The starting design was an antibody Fv placed against a bacterial AlpA family phage regulatory protein, possibly just one domain of it.

Target sequence: MHSNEVASQATPAAVIPETGLMRIRQILGDKKRQLPAIIPVSMSTWYAGIKDGRYPRPVRLGRGSVAWRAEDIRRLVEQGVAVGGARG

Starting design: VH: QVQLVQSGAEVKKPGSSVKVSCKASGGTFSYDAISWVRQAPGQGLEWMGGIIILLVETNYAQKFQGRVTITADESTSTAYMELSSLRSEDTAVYYCARVDFVKGSSSPDYYPVMDIWGQGTTVTVSS VL: QSALTQPASVSASPGQSITISCTGTSSDVGNVDTASWYQQHPGKAPKLLIFDVSKRASGVSHRFSGSKSGNTASLTISGLQAEDEADYYCASSDKNFRSVFGTGTKVTVL

Folding the sequences together gives this model.
């Protein structure tokens, strides 16, 4: 029954807040700060994905800042879990 | 056609700062990335850092970490590079370059390519 | 970060072919799997010639070609012409928006 199969706990689950905004390092992680990635792609791939419509566009926080809605990131995680399972 | 036009030459004293501008035209600035590259007299090209404008993400060469700040102003389509605590060895021509991210043929990832360059800004640091 | 290694100079007569090597480093950004090549005439800004090892930028002559073997990229200029006299730089980049240039090669057309 692959509908109830849970992936192994090789790494701690990343924390996504229920609401609010997330900064890019919270999403992609930061090895120097030992922040785990929620969406494990490179900066370049993240940027290319936004341009291609595969990843959500950021919201602007005023001059010099951007962030992503937590619900948009949660949707990607849920989509990635479904894609990471055996899809037919 | 994207063009990059940089600010004019500067003469600075040691210990001061310089801020060089790079104005883009002919494209959609928000979707650009900009690198800054310098070239001391008689020397080679040296990558200093860059910014992915849409993401407001910067990365700097280790050599310049702590002295360089790269910013962008979308309302004026202008990127900036500020170098502080200037020394005589910072005398160089400073270039901005637009970066396109291309998917490598033998790689699962995208990589930066500096495809369009500004004309350069000469910065001279002397007493 | 250490520059990629290039020969200081290369020279040949018009019509001949030359090859410029670019040897990477052990660091992630020093890998030449995505090598690019830039031409710079005296007093001018660099111009992109080759990216992704072997792809020509728009408007670049087919006399310029790129390749790699291991961690060494190569730029070949065939049918050498006087206007090819310039400095040539390789560069490597990583997926996290870092780049490094080679030491540069002066090409002289005899």
């Amino acid at each position: 029954m692959h509908s109830n199969e849970v992936a192994s706990q090789a790494t701690p689950a990343a924390v996504i807040p229920e609401t609010g905004l997330m900064r890019i390092r919270q999403i992609l992680g930061d090895k120097k700060r030992q922040l785990p990635a929620i969406i494990p792609v490179s900066m370049s791939t993240w940027y290319a994905g936004i341009k291609d419509g595969r990843y959500p566009r950021p919201v602007r926080l005023g001059r010099g800042s951007v962030a992503w809605r937590a619900e948009d990131i949660r949707r990607l995680v849920e989509q990635g879990v479904a894609v990471g399972g055996a899809r037919g | 056609q994207v063009q990059l036009v940089q600010s004019g030459a500067e003469v600075k004293k040691p210990g001061s700062s310089v801020k060089v501008s790079c104005k883009a035209s002919g494209g959609t600035f928000s979707y650009d990335a900009i690198s800054w590259v310098r070239q001391a007299p008689g020397q080679g090209l040296e990558w200093m850092g860059g910014i992915i404008i849409l993401l407001v993400e910067t990365n700097y060469a280790q050599k310049f970490q702590g002295r360089v700040t790269i910013t962008a102003d979308e309302s004026t389509s202008t990127a900036y590079m500020e170098l502080s605590s200037l020394r005589s060895e910072d005398t160089a021509v400073y270039y901005c370059a637009r970066v396109d991210f291309v998917k490598g043929s033998s790689s699962p990832d995208y990589y930066p390519v500096m495809d369009i360059w500004g004309q350069g800004t000469t910065v001279t640091v002397s007493s | 970060q250490s520059a990629l290694t290039q020969p200081a100079s290369v020279s040949a007569s018009p019509g001949q072919s030359i090859t410029i090597s670019c040897t990477g480093t052990s660091s992630d950004v020093g890998n030449v799997d995505t090598a690019s090549w830039y031409q710079q005439h005296p007093g001018k800004a660099p111009k992109l010639l080759i990216f992704d090892v072997s792809k020509r930028a728009s408007g670049v002559s087919h006399r310029f070609s790129g390749s790699k073997s291991g961690n060494t990229a190569s730029l070949t200029i065939s049918g050498l012409q006087a206007e090819d006299e310039a400095d040539y730089y390789c560069a490597s980049s990583d997926k996290n928006f870092r780049s490094v240039f080679g030491t540069g090669t002066k090409v002289t057309v005899l």

All structures and binding effects here were computed, so they are informed guesses rather than measurements. Binder residues are marked HC (heavy chain) or LC (light chain), and unmarked residues are the target's. Numbering is sequential along each chain.

The Fv sat on the target helix running from Met43 to Asp52. In CDR-H2, HC Ile52, HC Leu54 and HC Leu55 covered a hydrophobic patch around Tyr47, while CDR-H3 and CDR-L3 met the start of the helix at Ser42, Ser44 and Thr45. HC Tyr31 reached Arg57, and the framework residue HC Glu74 formed a salt bridge with Arg60.

## Trial 1: HC L55W/Y110L

HC Leu55, which lay against Ile24, Trp46, Tyr47 and Trp68, became tryptophan, and HC Tyr110 in CDR-H3, which covered Ser44, Thr45 and Ala48, became leucine. The variant ranked far lower than the starting design and was dropped. It could not be placed reliably on the target. The indole may have crowded the patch, but either replacement could have been responsible.

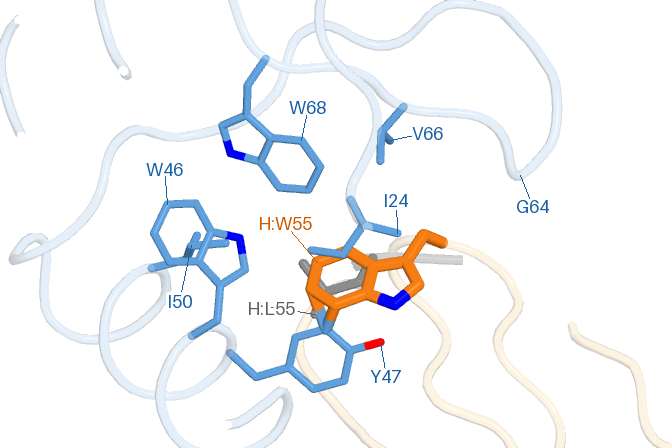
HC L55W near Ile24, Trp46, Tyr47 and Trp68, with the old side chain gray, the new one orange and target residues blue. Each close-up shows one of several predicted models, with close polar atoms joined by dashes; the text counts only contacts that most of the models share.

## Trial 2: HC S30G/L55I

Glycine replaced HC Ser30, which only grazed Arg60 from CDR-H1, and isoleucine replaced HC Leu55 on the hydrophobic patch. Predicted binding was about the same, so the baseline stayed. HC Gly30 had no steady contact, HC Ile55 kept only Trp68, and HC Leu54 lost Pro58. An aliphatic side chain of the same size seemed tolerable, though the contacts did not explain why the lost packing cost so little.

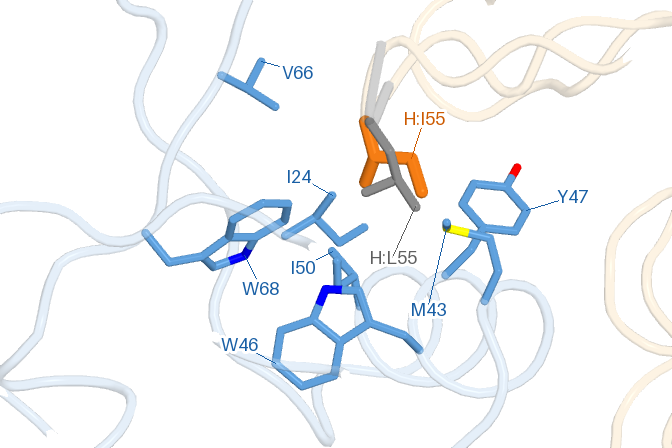
HC L55I with Ile24, Trp46, Tyr47 and Trp68.

## Trial 3: HC Y31Q/LC K95F

HC Tyr31 in CDR-H1 had rested on Lys51 and hydrogen-bonded to Arg57 and, through its backbone, to Tyr47. LC Lys95 in CDR-L3 had touched Ser42 and held Ser44 through backbone hydrogen bonds. Changing them to glutamine and phenylalanine, respectively, was computed to be favorable, and the pair entered the baseline.

Both positions kept their backbone bonds but lost their other contacts. LC Asn96 gained a hydrogen bond to the Met43 backbone, and HC Leu55 lost Ile24. Removing a positive charge near a basic target surface may have helped, but neither replacement could be credited alone.

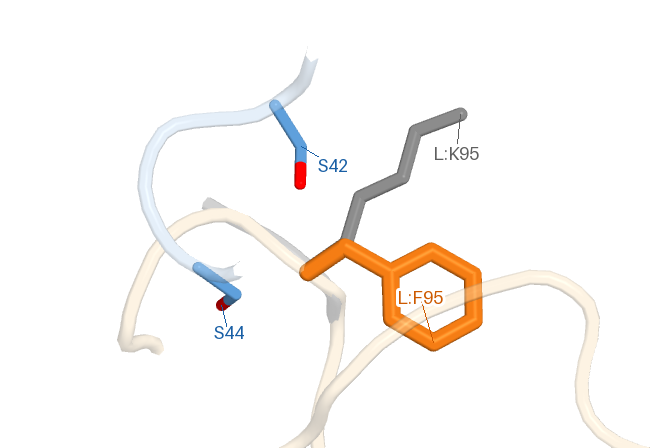
LC K95F beside Ser42 and Ser44.

## Trial 4: HC L55P

Proline took the place of HC Leu55, then in contact with Trp46, Tyr47 and Trp68. The design was predicted to bind far worse and was discarded. No dependable arrangement of the complex emerged. Proline probably fell short of the aromatic patch, and its constrained backbone may have distorted CDR-H2.

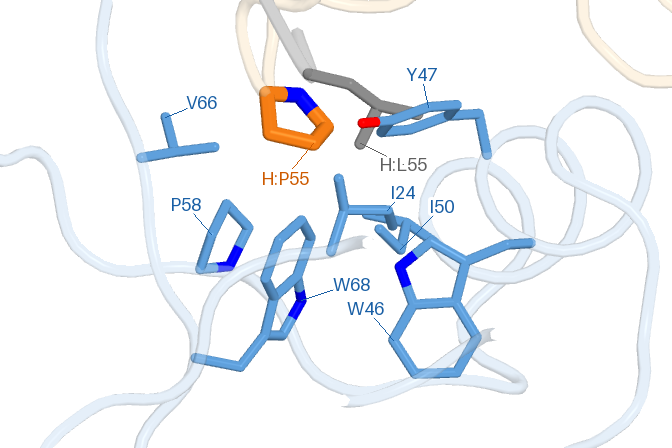
HC L55P with Trp46, Tyr47 and Trp68.

## Trial 5: HC Q31D

HC Gln31, whose only contact was its backbone bond to Tyr47, became aspartate. This variant ranked higher and became the baseline. HC Asp31 kept that bond and added a salt bridge with Arg57. Pairing a carboxylate with the arginine's positive charge was the likely source of the gain.

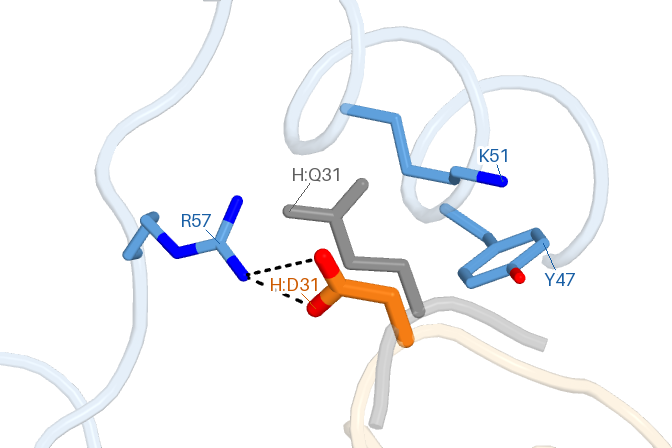
HC Q31D near Tyr47, Lys51 and Arg57.

## Trial 6: HC E57Y

In CDR-H2, HC Glu57 had lain against Ile24 and Met43. Its replacement by tyrosine was computed to be strongly unfavorable, and the baseline stood. The prediction gave no trustworthy placement from which to read contacts. The ring may have been too bulky, or the negative charge may have mattered.

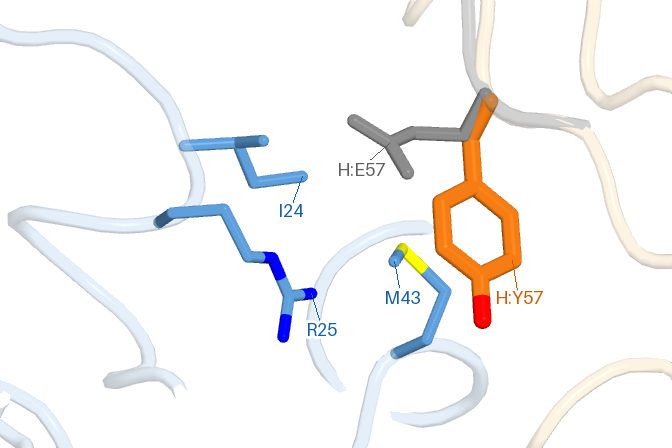
HC E57Y laid onto the earlier design's pose, with Ile24, Arg25 and Met43.

## Trial 7: HC D31Y

Tyrosine returned in place of HC Asp31, the salt-bridge partner of Arg57. The result ranked lower, so aspartate stayed. HC Tyr31 kept the backbone bond to Tyr47, leaned on Lys51 and Arg57, and hydrogen-bonded to Arg57. This broader contact was apparently worth less than the charge pair.

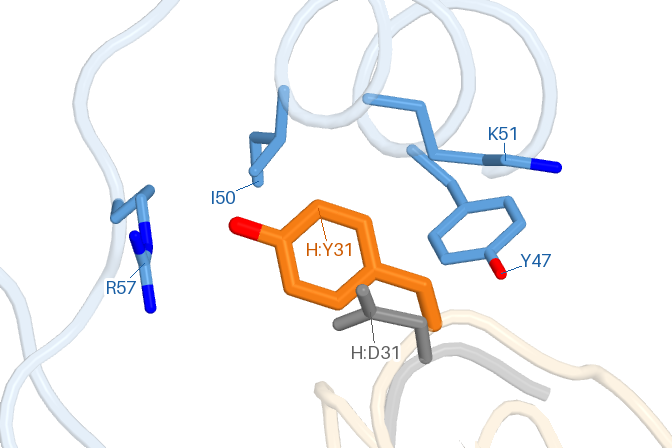
HC D31Y beside Tyr47, Lys51 and Arg57.

## Trial 8: LC N96I

LC Asn96, hydrogen-bonded to the Met43 backbone, was changed to isoleucine. The replacement was computed to be roughly neutral and was not carried forward. LC Ile96 only brushed Met43 and Ser44. The lost bond presumably contributed little, perhaps because water could take its place.

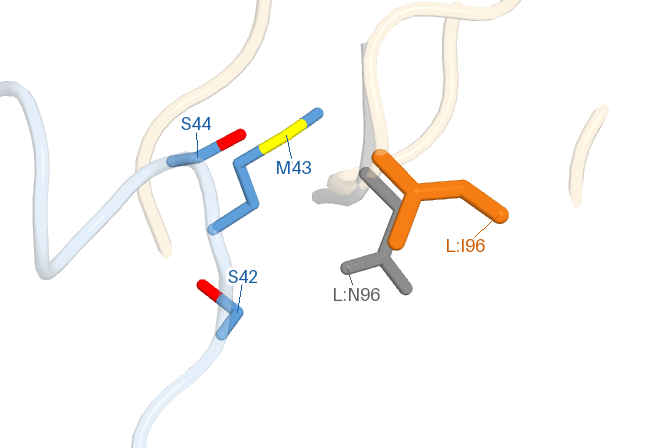
LC N96I with Ser42, Met43 and Ser44.

## Trial 9: HC E57L/D109Q

Leucine replaced HC Glu57, next to Ile24 and Met43, and glutamine replaced HC Asp109, which hydrogen-bonded to Ser42 and Thr45 from CDR-H3. The pair ranked far lower and was dropped.

HC Leu57 kept only Met43, and HC Gln109 only Ser42. HC Leu55 lost Trp46, and a backbone bond that HC Tyr110 made in the baseline moved from Ser44 to Thr45. Both replacements removed a negative charge and thinned the local contacts, so either or both could have caused the fall.

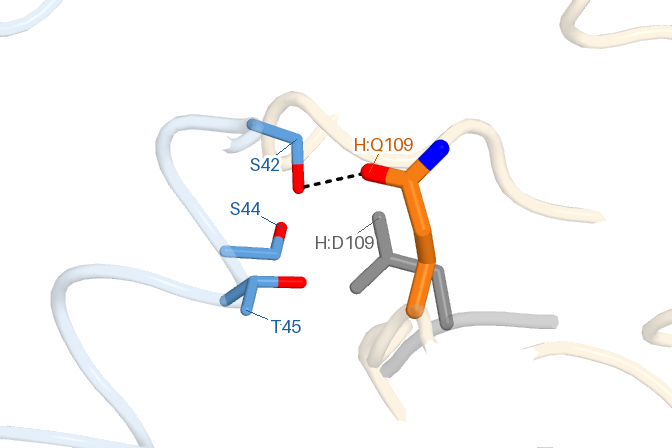
HC D109Q near Ser42, Ser44 and Thr45.

## Trial 10: HC D109N

HC Asp109, bridging Ser42 and Thr45, became asparagine, its neutral counterpart. The variant was predicted to bind worse, leaving the baseline unchanged. HC Asn109 bonded only to Thr45, and HC Tyr110 lost its backbone bond to Ser44. A carboxylate probably suited this site because both oxygens accept hydrogen bonds and its charge complements the positive amino end of a helix.

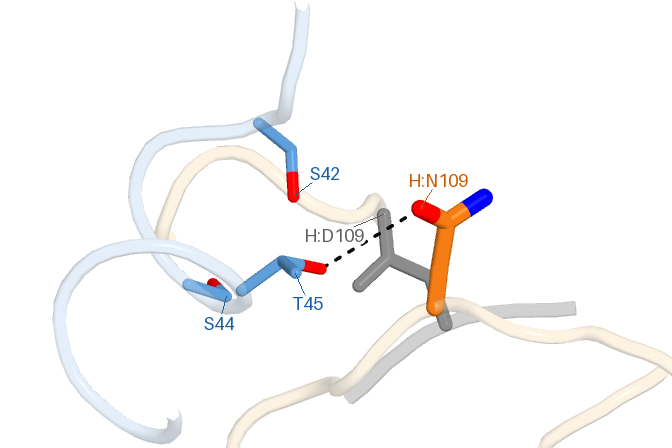
HC D109N with Ser42, Ser44 and Thr45.

## Trial 11: HC Y110R

Arginine replaced HC Tyr110, which in this baseline lay on Ser44 and Ala48 and hydrogen-bonded to Arg54 and, by its backbone, to Ser44. The replacement was computed to be highly unfavorable and was not kept. HC Arg110 retained the packing and formed a salt bridge with Asp52, but it lost both hydrogen bonds and sat close to Arg54. Those losses and the repulsion between like charges likely outweighed the new bridge.

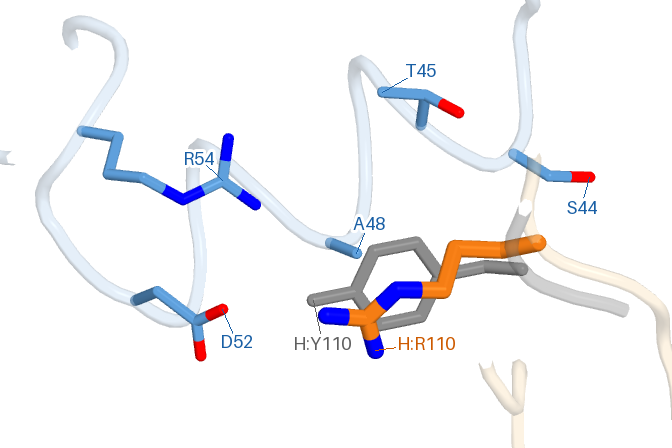
HC Y110R among Ser44, Ala48, Asp52 and Arg54.

## Trial 12: HC D31Y/LC F95P

HC Asp31, paired with Arg57, became tyrosine, while LC Phe95, whose backbone bonded to Ser42 and Ser44, became proline. The combination ranked lower and was set aside. HC Tyr31 made the same contacts as in trial 7. LC Pro95 kept the backbone bonds and rested against Ser42, while HC Leu55 lost Trp46. Since HC D31Y had been unfavorable alone, the missing salt bridge could account for the result without much effect from the proline.

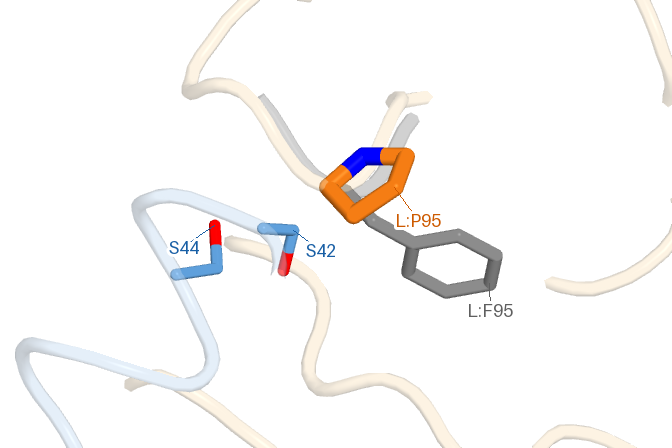
LC F95P beside Ser42 and Ser44.

## Trial 13: HC D31T

Threonine was substituted for HC Asp31, which contacted Tyr47 and Arg57. Predicted binding was worse, and aspartate remained. HC Thr31 held the backbone bond to Tyr47 but had no salt bridge. Together with the glutamine and tyrosine variants, this suggested that charge mattered here more than small size or polarity.

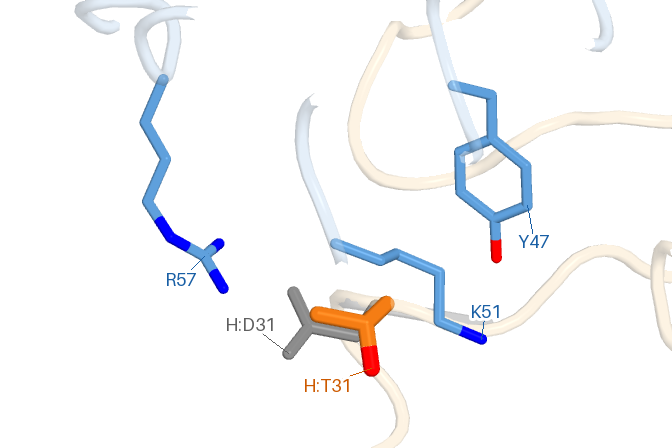
HC D31T near Tyr47, Lys51 and Arg57.

## Trial 14: HC I53P/Y110F

HC Ile53 in CDR-H2, in marginal contact with Arg60, became proline, and HC Tyr110, which touched Ser44, Ala48 and Arg54, became phenylalanine. The pair was computed to be unfavorable and was not adopted. HC Pro53 still just skimmed Arg60. HC Phe110 covered Ser44, Thr45 and Ala48 and shifted its backbone bond from Ser44 to Thr45, but made no bond to Arg54. The missing hydroxyl was a plausible cause, although proline may also have strained its loop.

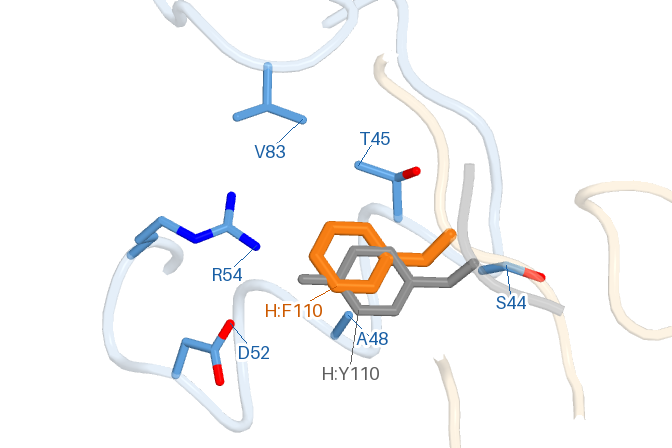
HC Y110F with Ser44, Thr45, Ala48 and Arg54.

## Trial 15: HC F101V

HC Phe101 in CDR-H3, lying against Ser44 and Tyr47, was changed to valine. The design was predicted to bind better and became the baseline. HC Val101 contacted Tyr47 and Ala48, LC Phe97 gained packing against Met43 and Ser44, and the backbone bond of HC Tyr110 moved from Ser44 to Thr45. The smaller side chain probably left room for CDR-L3 to settle onto the helix.

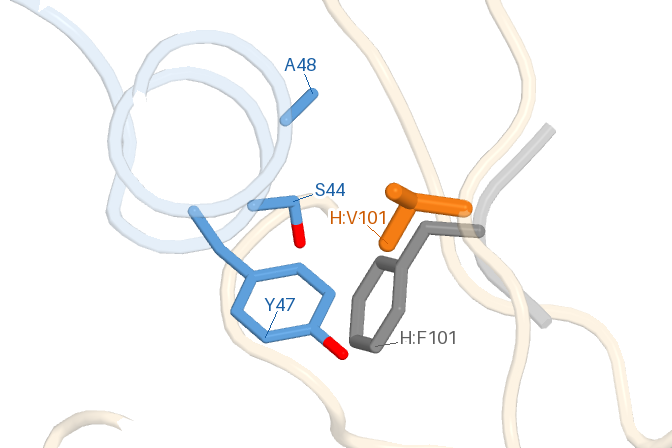
HC F101V beside Ser44, Tyr47 and Ala48.

## The final design

The best design carried HC Y31D/F101V and LC K95F. It ranked far higher than the start, and its interface was predicted with confidence.

Final design: VH: QVQLVQSGAEVKKPGSSVKVSCKASGGTFSDDAISWVRQAPGQGLEWMGGIIILLVETNYAQKFQGRVTITADESTSTAYMELSSLRSEDTAVYYCARVDVVKGSSSPDYYPVMDIWGQGTTVTVSS VL: QSALTQPASVSASPGQSITISCTGTSSDVGNVDTASWYQQHPGKAPKLLIFDVSKRASGVSHRFSGSKSGNTASLTISGLQAEDEADYYCASSDFNFRSVFGTGTKVTVL

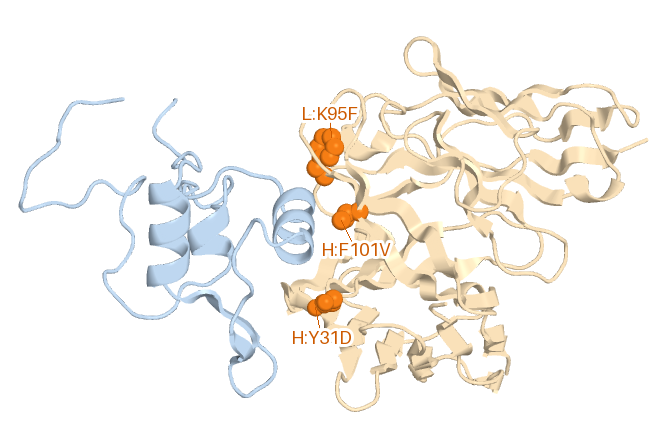
The whole final complex, with the target pale blue, the binder pale orange and the side chains that differ from the start as orange spheres.

## What the target wanted

The predictions favored aliphatic packing around Tyr47, supplied by HC Ile52, HC Leu54, HC Leu55 and HC Val101. Leucine or isoleucine suited HC position 55, and valine ranked above phenylalanine at HC position 101, with LC Phe97 packing alongside.

Around that core they favored acids: HC Asp31 facing Arg57, and HC Asp109 bridging Ser42 and Thr45. HC Glu57 was best left alone, while the salt bridge from HC Glu74 to Arg60 persisted but was never tested. Tyrosine was preferred at HC position 110, probably because it could both cover the helix and bond to Arg54. LC position 95 made its contacts mainly through the backbone, and LC position 96 accepted asparagine or isoleucine.

The predictions argued against neutral residues at HC positions 31 and 109, proline at HC position 55, tyrosine at HC position 57 and arginine at HC position 110. Tryptophan at HC position 55, leucine at HC position 57, proline at HC position 53 and leucine or phenylalanine at HC position 110 were also suspect, although each was tried only alongside another replacement.